Edits to a nanobody against an ArsR family transcriptional regulator

Target, an ArsR family regulator from Betaproteobacteria: MSTSCCDPQAPIEVPALSEEQIALMCKALGHPARLRLFKHLAQFGQCYFGSLADILPLAPSTISKHVTILREAGLISGASDEQRMCYCVERERFALLQLALGGI

Starting nanobody: QVKLQESGGGLVQPGGSLRLSCASSVPVSSIFDMGWYRQAPGKQRELVAGIYNSGSTYYADSVKGRFTISRDDAKNTVFLQMNSLTTEDTAVYYCNALLQRGNRVGSYWGQGTQVTVSS

Modelled complex:
Amino acid sequence: MSTSCCDPQAPIEVPALSEEQIALMCKALGHPARLRLFKHLAQFGQCYFGSLADILPLAPSTISKHVTILREAGLISGASDEQRMCYCVERERFALLQLALGGI
Amino acid sequence: QVKLQESGGGLVQPGGSLRLSCASSVPVSSIFDMGWYRQAPGKQRELVAGIYNSGSTYYADSVKGRFTISRDDAKNTVFLQMNSLTTEDTAVYYCNALLQRGNRVGSYWGQGTQVTVSS
């Protein structure tokens, strides 16, 4: 294995989010299943797909759709790790979202 | 500018304890979360423990029940209490902080402190 899942040395500085990006992130979190998945990832630092499937009583294809929505919004990232998909929170982007929402 | 200063590493026997400290040069209001990572020779850097700005904590499985992370906001300092140490805990321990700089956010690392567990 050459690179760990969700490398902790990922980008050091991230620019401010656009209003479009903020809205997309809010929309992605605006579903109970996705909020639960996101909160779980935030509490564990990273998580393999199989563990996410154990959290919700949903079909694997449905969980995969939810994960894709979170990833496309830039809230989580994913990588292959020894033939398994693992996911982690985009720490910097989530912090920027918190800043944006806190400033309303 | 941003400085994270680790301290508290050293040599300890198996079963012993150490407390690491990480002091930040920036105000608490600029810190989103802080954590500890470690890197053993020939291995990739891995998460040990983290604490979010909410106060919520999390730990790698290998350290649960033995290590405790805590924060003193008045001192801009995060601590890692390490108990029941084994030789597998030998590594350089790095502090990491997620900080606000203006309207940007960045992840910053300390220089590391060596922890060696040997009999």
């Amino acid at each position: 294995m050459s690179t760990s899942c969700c490398d902790p040395q990922a980008p050091i500085e991230v620019p401010a989010l656009s209003e479009e990006q903020i809205a997309l992130m809010c929309k992605a979190l605006g579903h109970p299943a996705r909020l639960r998945l996101f909160k779980h990832l935030a509490q564990f630092g990273q998580c393999y797909f199989g563990s996410l499937a154990d959290i919700l009583p949903l079909a694997p294809s449905t969980i995969s759709k939810h994960v894709t929505i979170l990833r496309e919004a830039g809230l989580i990232s994913g990588a292959s790790d020894e033939q398994r998909m693992c996911y982690c929170v985009e720490r910097e982007r989530f912090a920027l979202l918190q800043l944006a929402l806190g400033g309303i | 500018q941003v400085k994270l200063q680790e301290s508290g590493g050293g040599l300890v026997q198996p079963g012993g304890s150490l407390r690491l400290s990480c002091a930040s040069s920036v105000p608490v209001s600029s810190i989103f979360d802080m954590g500890w990572y470690r890197q053993a020779p020939g291995k990739q850097r891995e998460l040990v423990a983290g604490i979010y700005n909410s106060g919520s904590t999390y730990y790698a499985d290998s350290v649960k029940g033995r290590f405790t992370i805590s924060r003193d906001d008045a001192k801009n300092t995060v601590f890692l209490q390490m108990n029941s140490l084994t030789t597998e805990d030998t590594a350089v321990y790095y502090c990491n902080a997620l900080l606000q700089r203006g309207n940007r956010v960045g992840s910053y690392w300390g220089q590391g402190t060596q922890v060696t567990v040997s009999s």

The starting site centers on a helical stretch of the target (R91 to L99) and a strand (I12 to V14). The nanobody's CDR3 pairs with the strand through its backbone and lays side chains against the helix, where CDR1 joins it. CDR2 reaches target A42 to F44, and the framework meets the target's N-terminus.

Every structure and change in binding described here is a prediction, and none has been measured. Numbering is sequential along each chain, not by an antibody scheme. Edits are always in the nanobody, and each round is compared with the working design, the best so far.

Round 1. Introducing Y52R in CDR2 with L98W and G106L in CDR3 is predicted to lower binding sharply. Before the edits, Y52 hydrogen-bonds to the backbone of target A42, L98 rests against target R91 and E92, and G106 grazes target I12 and E13. The variant cannot be placed reliably on the target. Added bulk in CDR3 may crowd the site, but the edits cannot be separated.

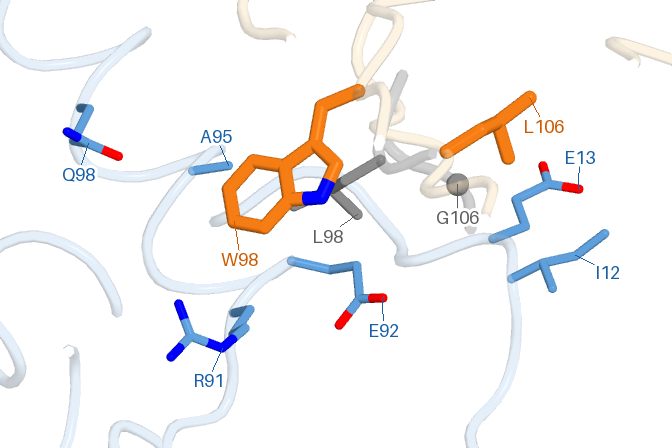
L98W and G106L near target I12, E13, R91 and E92, with old side chains gray, new ones orange and target residues blue. These views use one predicted model apiece and draw its polar contacts as dashes; a bond that most other predictions lack is treated as absent in the text.

Round 2. V105G, in CDR3, is expected to weaken binding greatly. V105 bonds to target V14 backbone to backbone, while its side chain lies against target E92, A95 and L96. With glycine, no dependable complex emerges, probably because the nonpolar link between strand and helix is gone and the loop is looser.

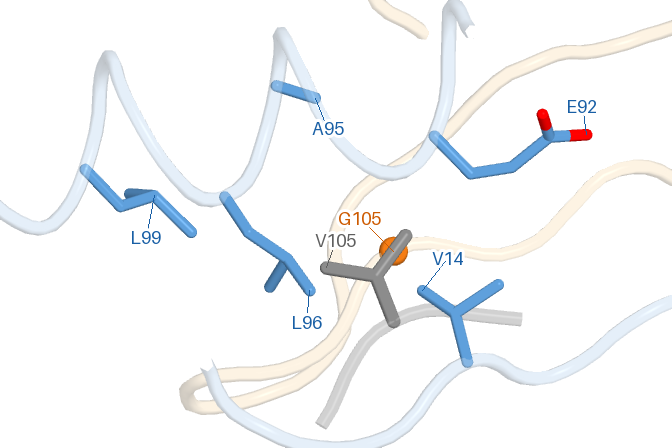
V105G with target V14, E92, A95 and L96.

Round 3. The binder bearing S107T, in CDR3, is predicted to perform like the working design. Either residue hydrogen-bonds to target I12 through the backbone, which may explain why an extra methyl group matters little. S107 stays.

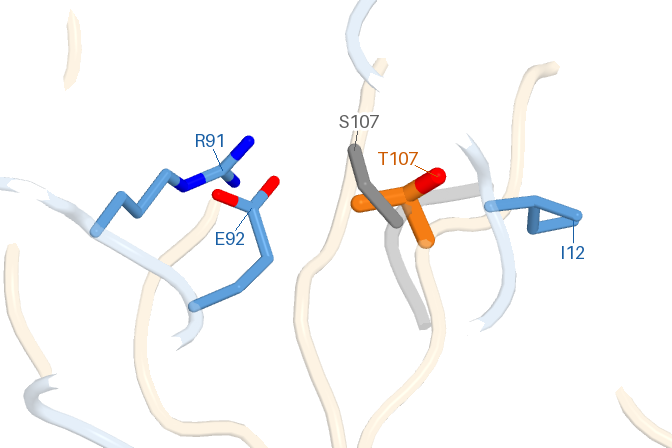
S107T with target I12, R91 and E92.

Round 4. The variant with N53D in CDR2 and L98Y in CDR3 is expected to lose much of its affinity. N53 has no lasting contact, whereas L98 lies against target R91 and E92. The variant finds no convincing position. Suspicion falls on the larger ring at 98, though this pair does not isolate it.

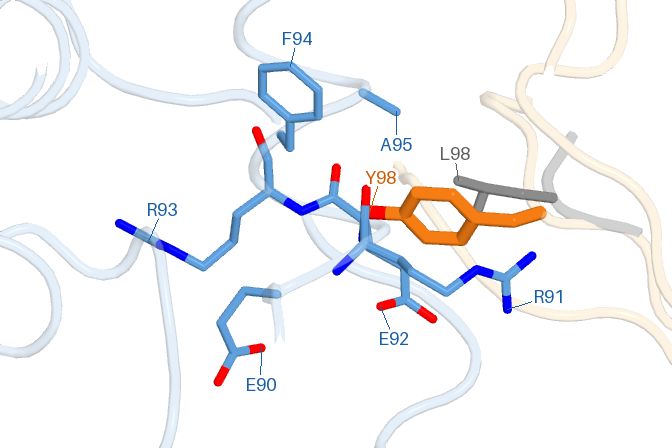
L98Y, overlaid on the working design's pose, with target R91, E92 and A95.

Round 5. With N103S and R104K in CDR3, the variant is modelled to be about as good a binder as the working design. Position 103 only skims target A16 and L96, before and after. R104 forms a salt bridge with target E13 and leans on P15, whereas lysine merely brushes them. That bridge appears dispensable here. Neither edit is kept.

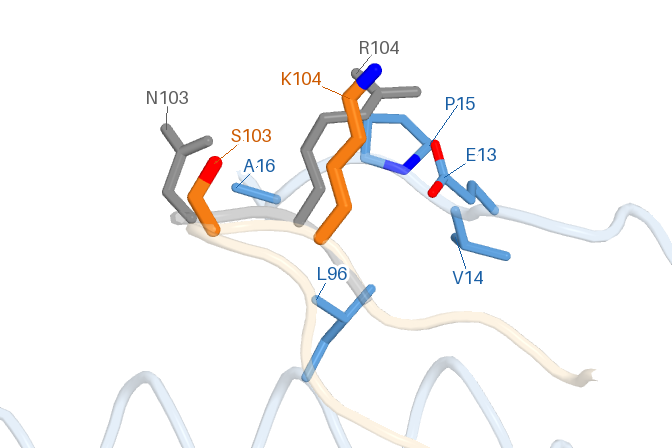
R104K and N103S with target E13, P15, A16 and L96.

Round 6. Between the working design and the variant with G106R and Y108M in CDR3, neither is clearly the better predicted binder. Arginine, like glycine, only grazes target I12 and E13. Methionine gives up the hydrogen bond from Y108 to target E13, while nanobody W109 gains contact with target P11. These changes may be minor or may cancel, and neither edit is kept.

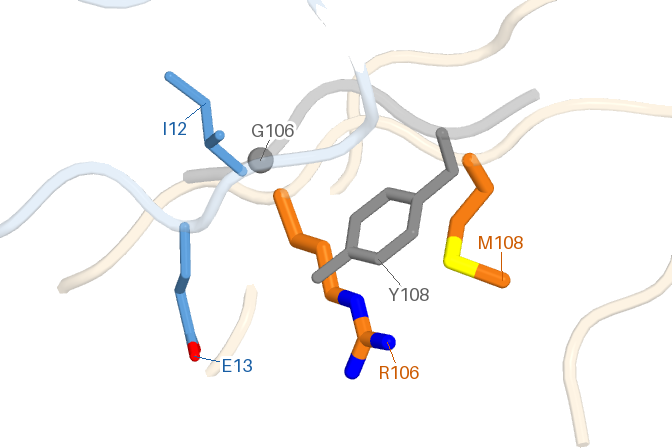
G106R and Y108M with target I12 and E13.

Round 7. Introducing L98F alone in CDR3 is predicted to lower binding sharply. Leucine sits against target R91 and E92, but phenylalanine leaves the complex without a reliable arrangement. Every aromatic residue tried here has come with the same result, suggesting that the space beside the helix fits leucine but not a rigid ring.

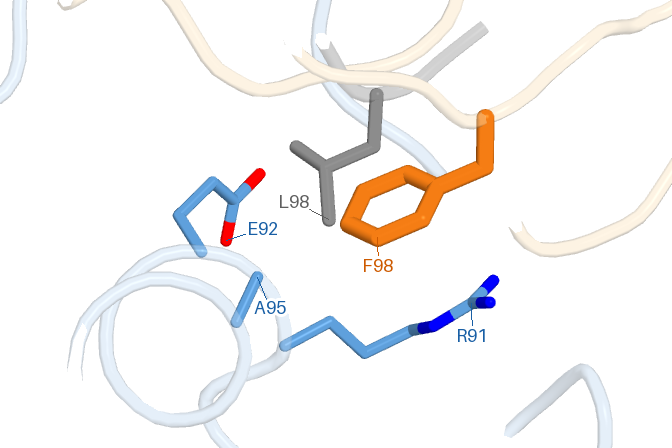
L98F with target R91, E92 and A95.

Round 8. N103D with G106S, both in CDR3, is expected to improve binding. Where N103 only skimmed target A16, D103 rests on it and forms a backbone-to-backbone hydrogen bond, while S106 remains at the edge of target I12 and E13. The whole nanobody also shifts. Its F32 gains target Q98, its Y37 trades target P8 for G45 and R91, and its Y52 leaves target A42. The benefit may come from this new seating, and neither edit can be credited alone. Both enter the working design.

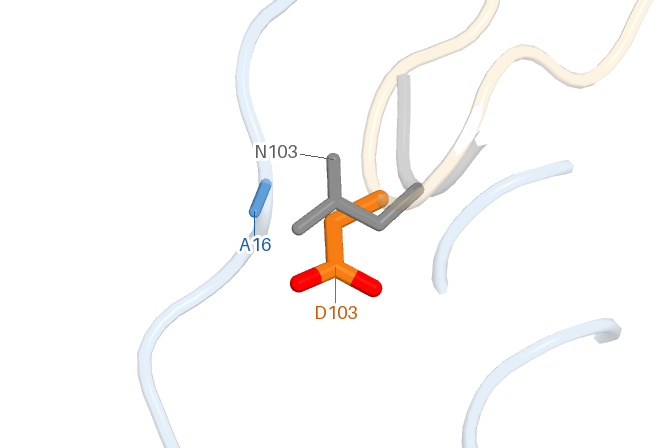
N103D with target A16.

Round 9. The binder bearing S106E, in CDR3, is predicted to underperform the working design. Glutamate makes fuller contact with target E13 than serine does, but brings like charges together, a likely source of repulsion. Framework Y37 also loses target G45, and framework Q44 loses target F44 and F49.

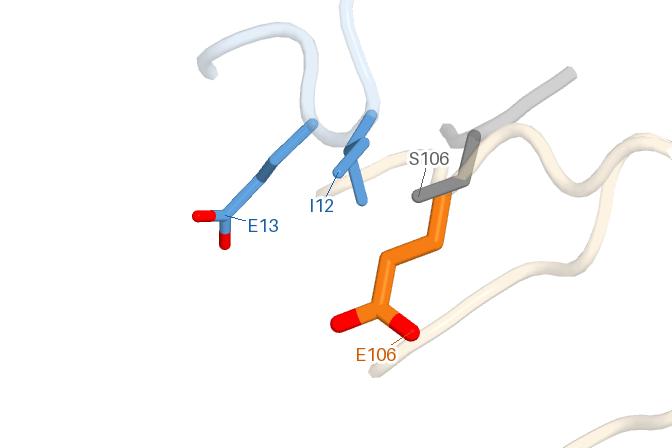
S106E with target I12 and E13.

Round 10. The F32L variant, edited in CDR1, is expected to lose affinity. Phenylalanine covers target A95, Q98 and L99, while leucine reaches only L99, and the same framework contacts lapse as in round 9. This face of the helix seems to need the breadth of a ring.

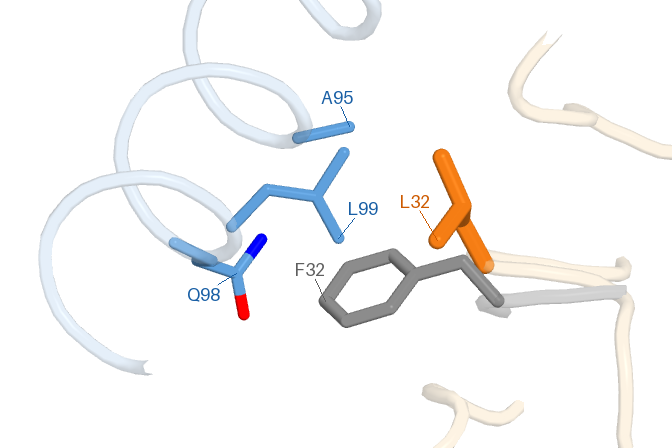
F32L with target A95, Q98 and L99.

Round 11. The variant with V105I, in CDR3, is modelled to bind about as well as the working design. Isoleucine preserves the backbone bond to target V14 and the contacts with E92, A95 and L96, and extends to L99. There is evidently room for a larger nonpolar side chain, but no clear benefit, so valine stays.

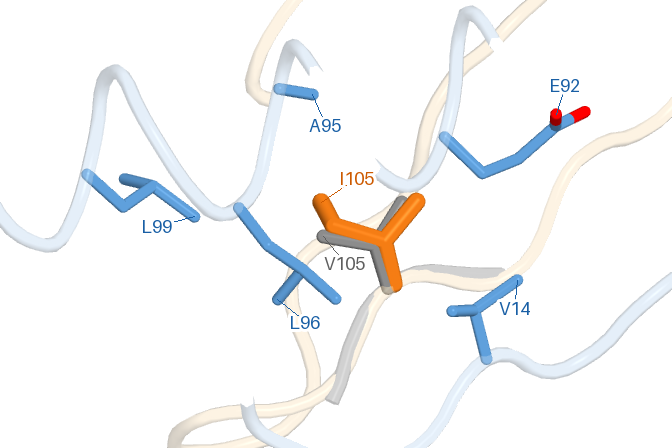
V105I with target V14, E92, A95, L96 and L99.

Round 12. Of the working design and the variant with D33P in CDR1, the better predicted binder is the working design, by far. D33 forms a salt bridge with target R91, and the proline variant has no trustworthy placement. Proline removes the charge, but it also constrains the backbone next to F32, which may matter more.

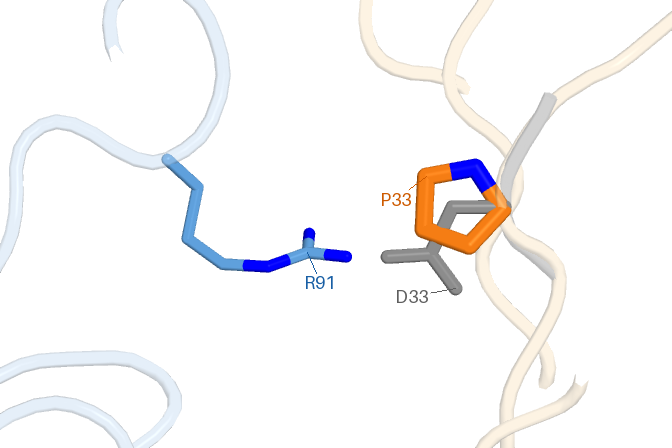
D33P, overlaid on the working design's pose, with target R91.

Round 13. Introducing Q100G and V105I in CDR3 is predicted to lower binding sharply. Q100 rests on target L99 and V105 spans strand and helix, but the variant settles into no clear complex. Since V105I alone is tolerated, Q100G is the probable cause, through lost contact or added loop flexibility.

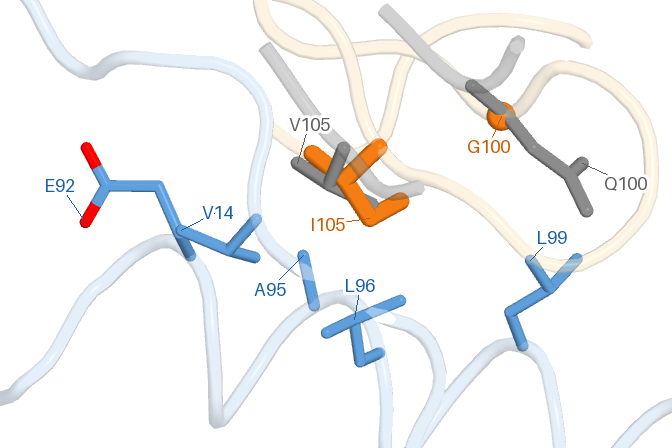
V105I and Q100G with target V14, A95, L96 and L99.

Round 14. The CDR3 combination of Q100I, R104G and V105T is expected to weaken binding greatly. It alters the contacts of Q100 with target L99, of R104 with target E13 and P15, and of V105 with the helix, and no reliable binding mode remains. A hydroxyl at 105 may suit its largely nonpolar surroundings poorly, but any of the edits could be responsible.

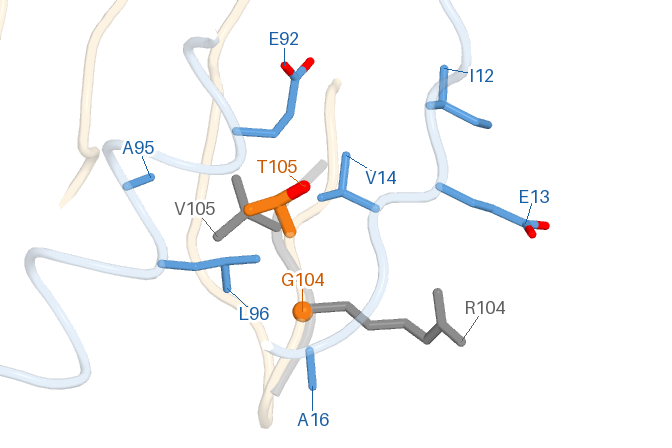
V105T and R104G with target E13, V14, E92, A95 and L96.

Round 15. The binder bearing N96M, in CDR3, is predicted to fall far below the working design. N96 hydrogen-bonds to target R91. Methionine is longer and a poor hydrogen-bond partner, which plausibly explains why the variant cannot be positioned with confidence.

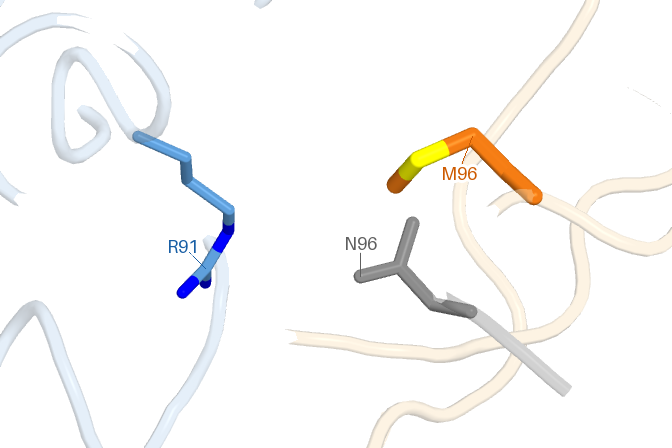
N96M with target R91.

Round 16. The variant with D33E in CDR1, N53D in CDR2 and V105M in CDR3 is expected to gain affinity. M105 retains valine's contacts with target V14, E92, A95 and L96. E33 loses the salt bridge to target R91, and position 53 still has no lasting contact. Nanobody R45 gains target G45 and S106 gains target E13, while L98 leaves target R91. These contacts single out no edit, but they suggest that proline's cost in round 12 goes beyond the lost bridge. All three edits are carried forward.

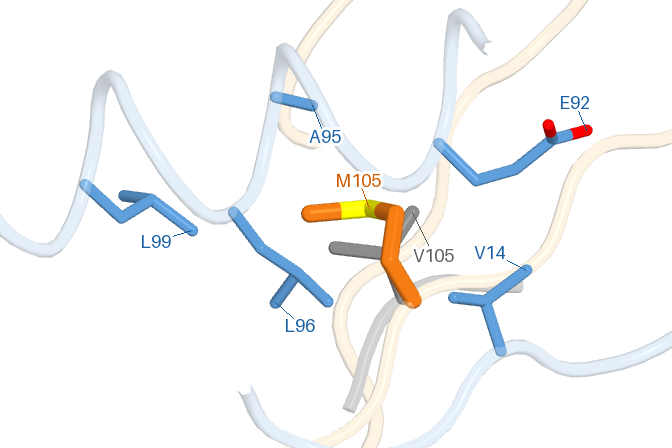
V105M with target V14, E92, A95 and L96.

Round 17. The variant with Y58K, in CDR2, is modelled to be a better binder than the working design. By now Y58 has no persistent target contact, and lysine makes none either. In the framework, E46 gains target F44 and W109 gains target G45, while R45 loses some contact with target G45. The effect seems indirect, and the contacts do not explain it. Y58K is kept.

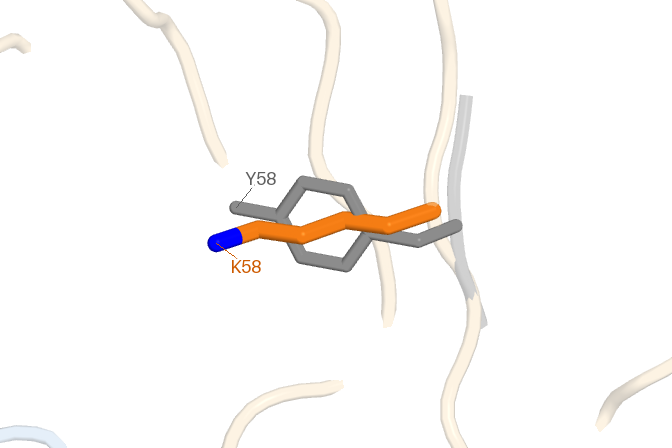
Y58K, with no target residue close enough to be drawn.

Round 18. Of the working design and the variant with S106Y in CDR3, the better predicted binder is the working design. Tyrosine touches target E13 as serine does and adds a hydrogen bond to it, but nanobody E46 loses target F44. The local gain may come at the expense of the fit elsewhere.

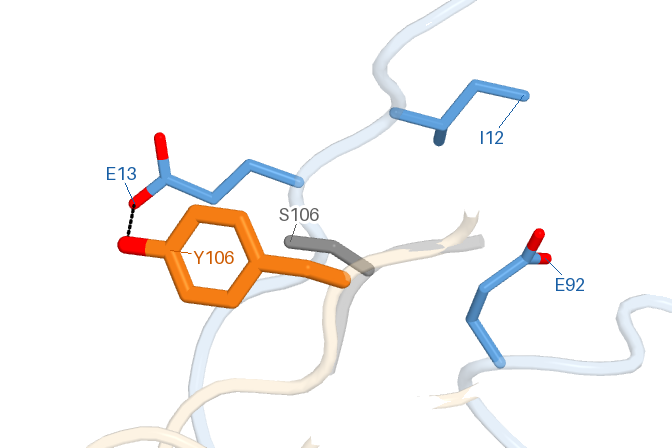
S106Y with target I12, E13 and E92.

Round 19. Introducing F32I in CDR1, Y52H in CDR2 and S106N in CDR3 is predicted to lower binding sharply. I32 keeps target L99 but loses A95 and Q98, H52 drops tyrosine's faint contact with target Q98, and N106 still touches target E13. Nanobody E46 again loses target F44. The change at 32 echoes F32L, though the other edits may contribute.

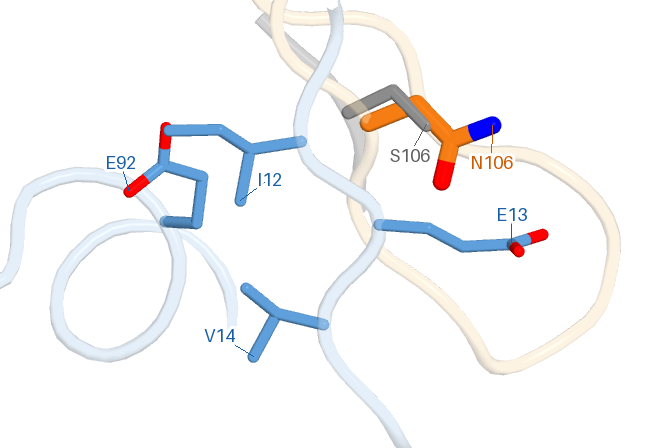
S106N with target I12, E13, V14 and E92.

The best design overall comes from round 17 and carries D33E, N53D, Y58K, N103D, V105M and G106S. It is predicted to bind far better than the start, with moderate confidence in the modelled interface.

Final nanobody: QVKLQESGGGLVQPGGSLRLSCASSVPVSSIFEMGWYRQAPGKQRELVAGIYDSGSTKYADSVKGRFTISRDDAKNTVFLQMNSLTTEDTAVYYCNALLQRGDRMSSYWGQGTQVTVSS

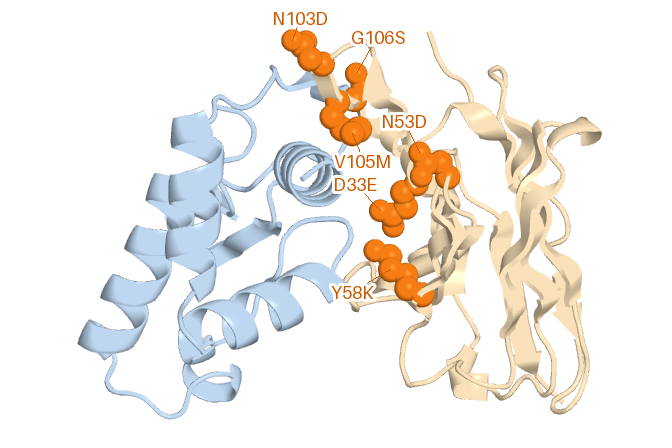
The final complex, with the target pale blue, the nanobody pale orange and side chains that differ from the start as orange spheres.

Against this target, the predictions favor a CDR3 whose backbone pairs with target V14 and I12 at positions 105 and 107, with a nonpolar side chain at 105 (valine, isoleucine or methionine) against target E92, A95 and L96. Along the helix, they favor an aromatic F32 over target A95, Q98 and L99, a leucine at 98 beside target E92, Q100 against target L99, and a small polar N96 bonded to target R91. Serine suits 106, in company with D103 at target A16. Framework Y37, Q44 to L47 and W109 complete the interface around target Q43 to F49, although they were never edited.

The salt bridges from nanobody positions 33 and 104 appear less important than this fit. The predictions disfavor rings at 98, aliphatic replacements for F32, glycine at 105 and probably at 100, proline at 33, methionine at 96, and glutamate or tyrosine at 106.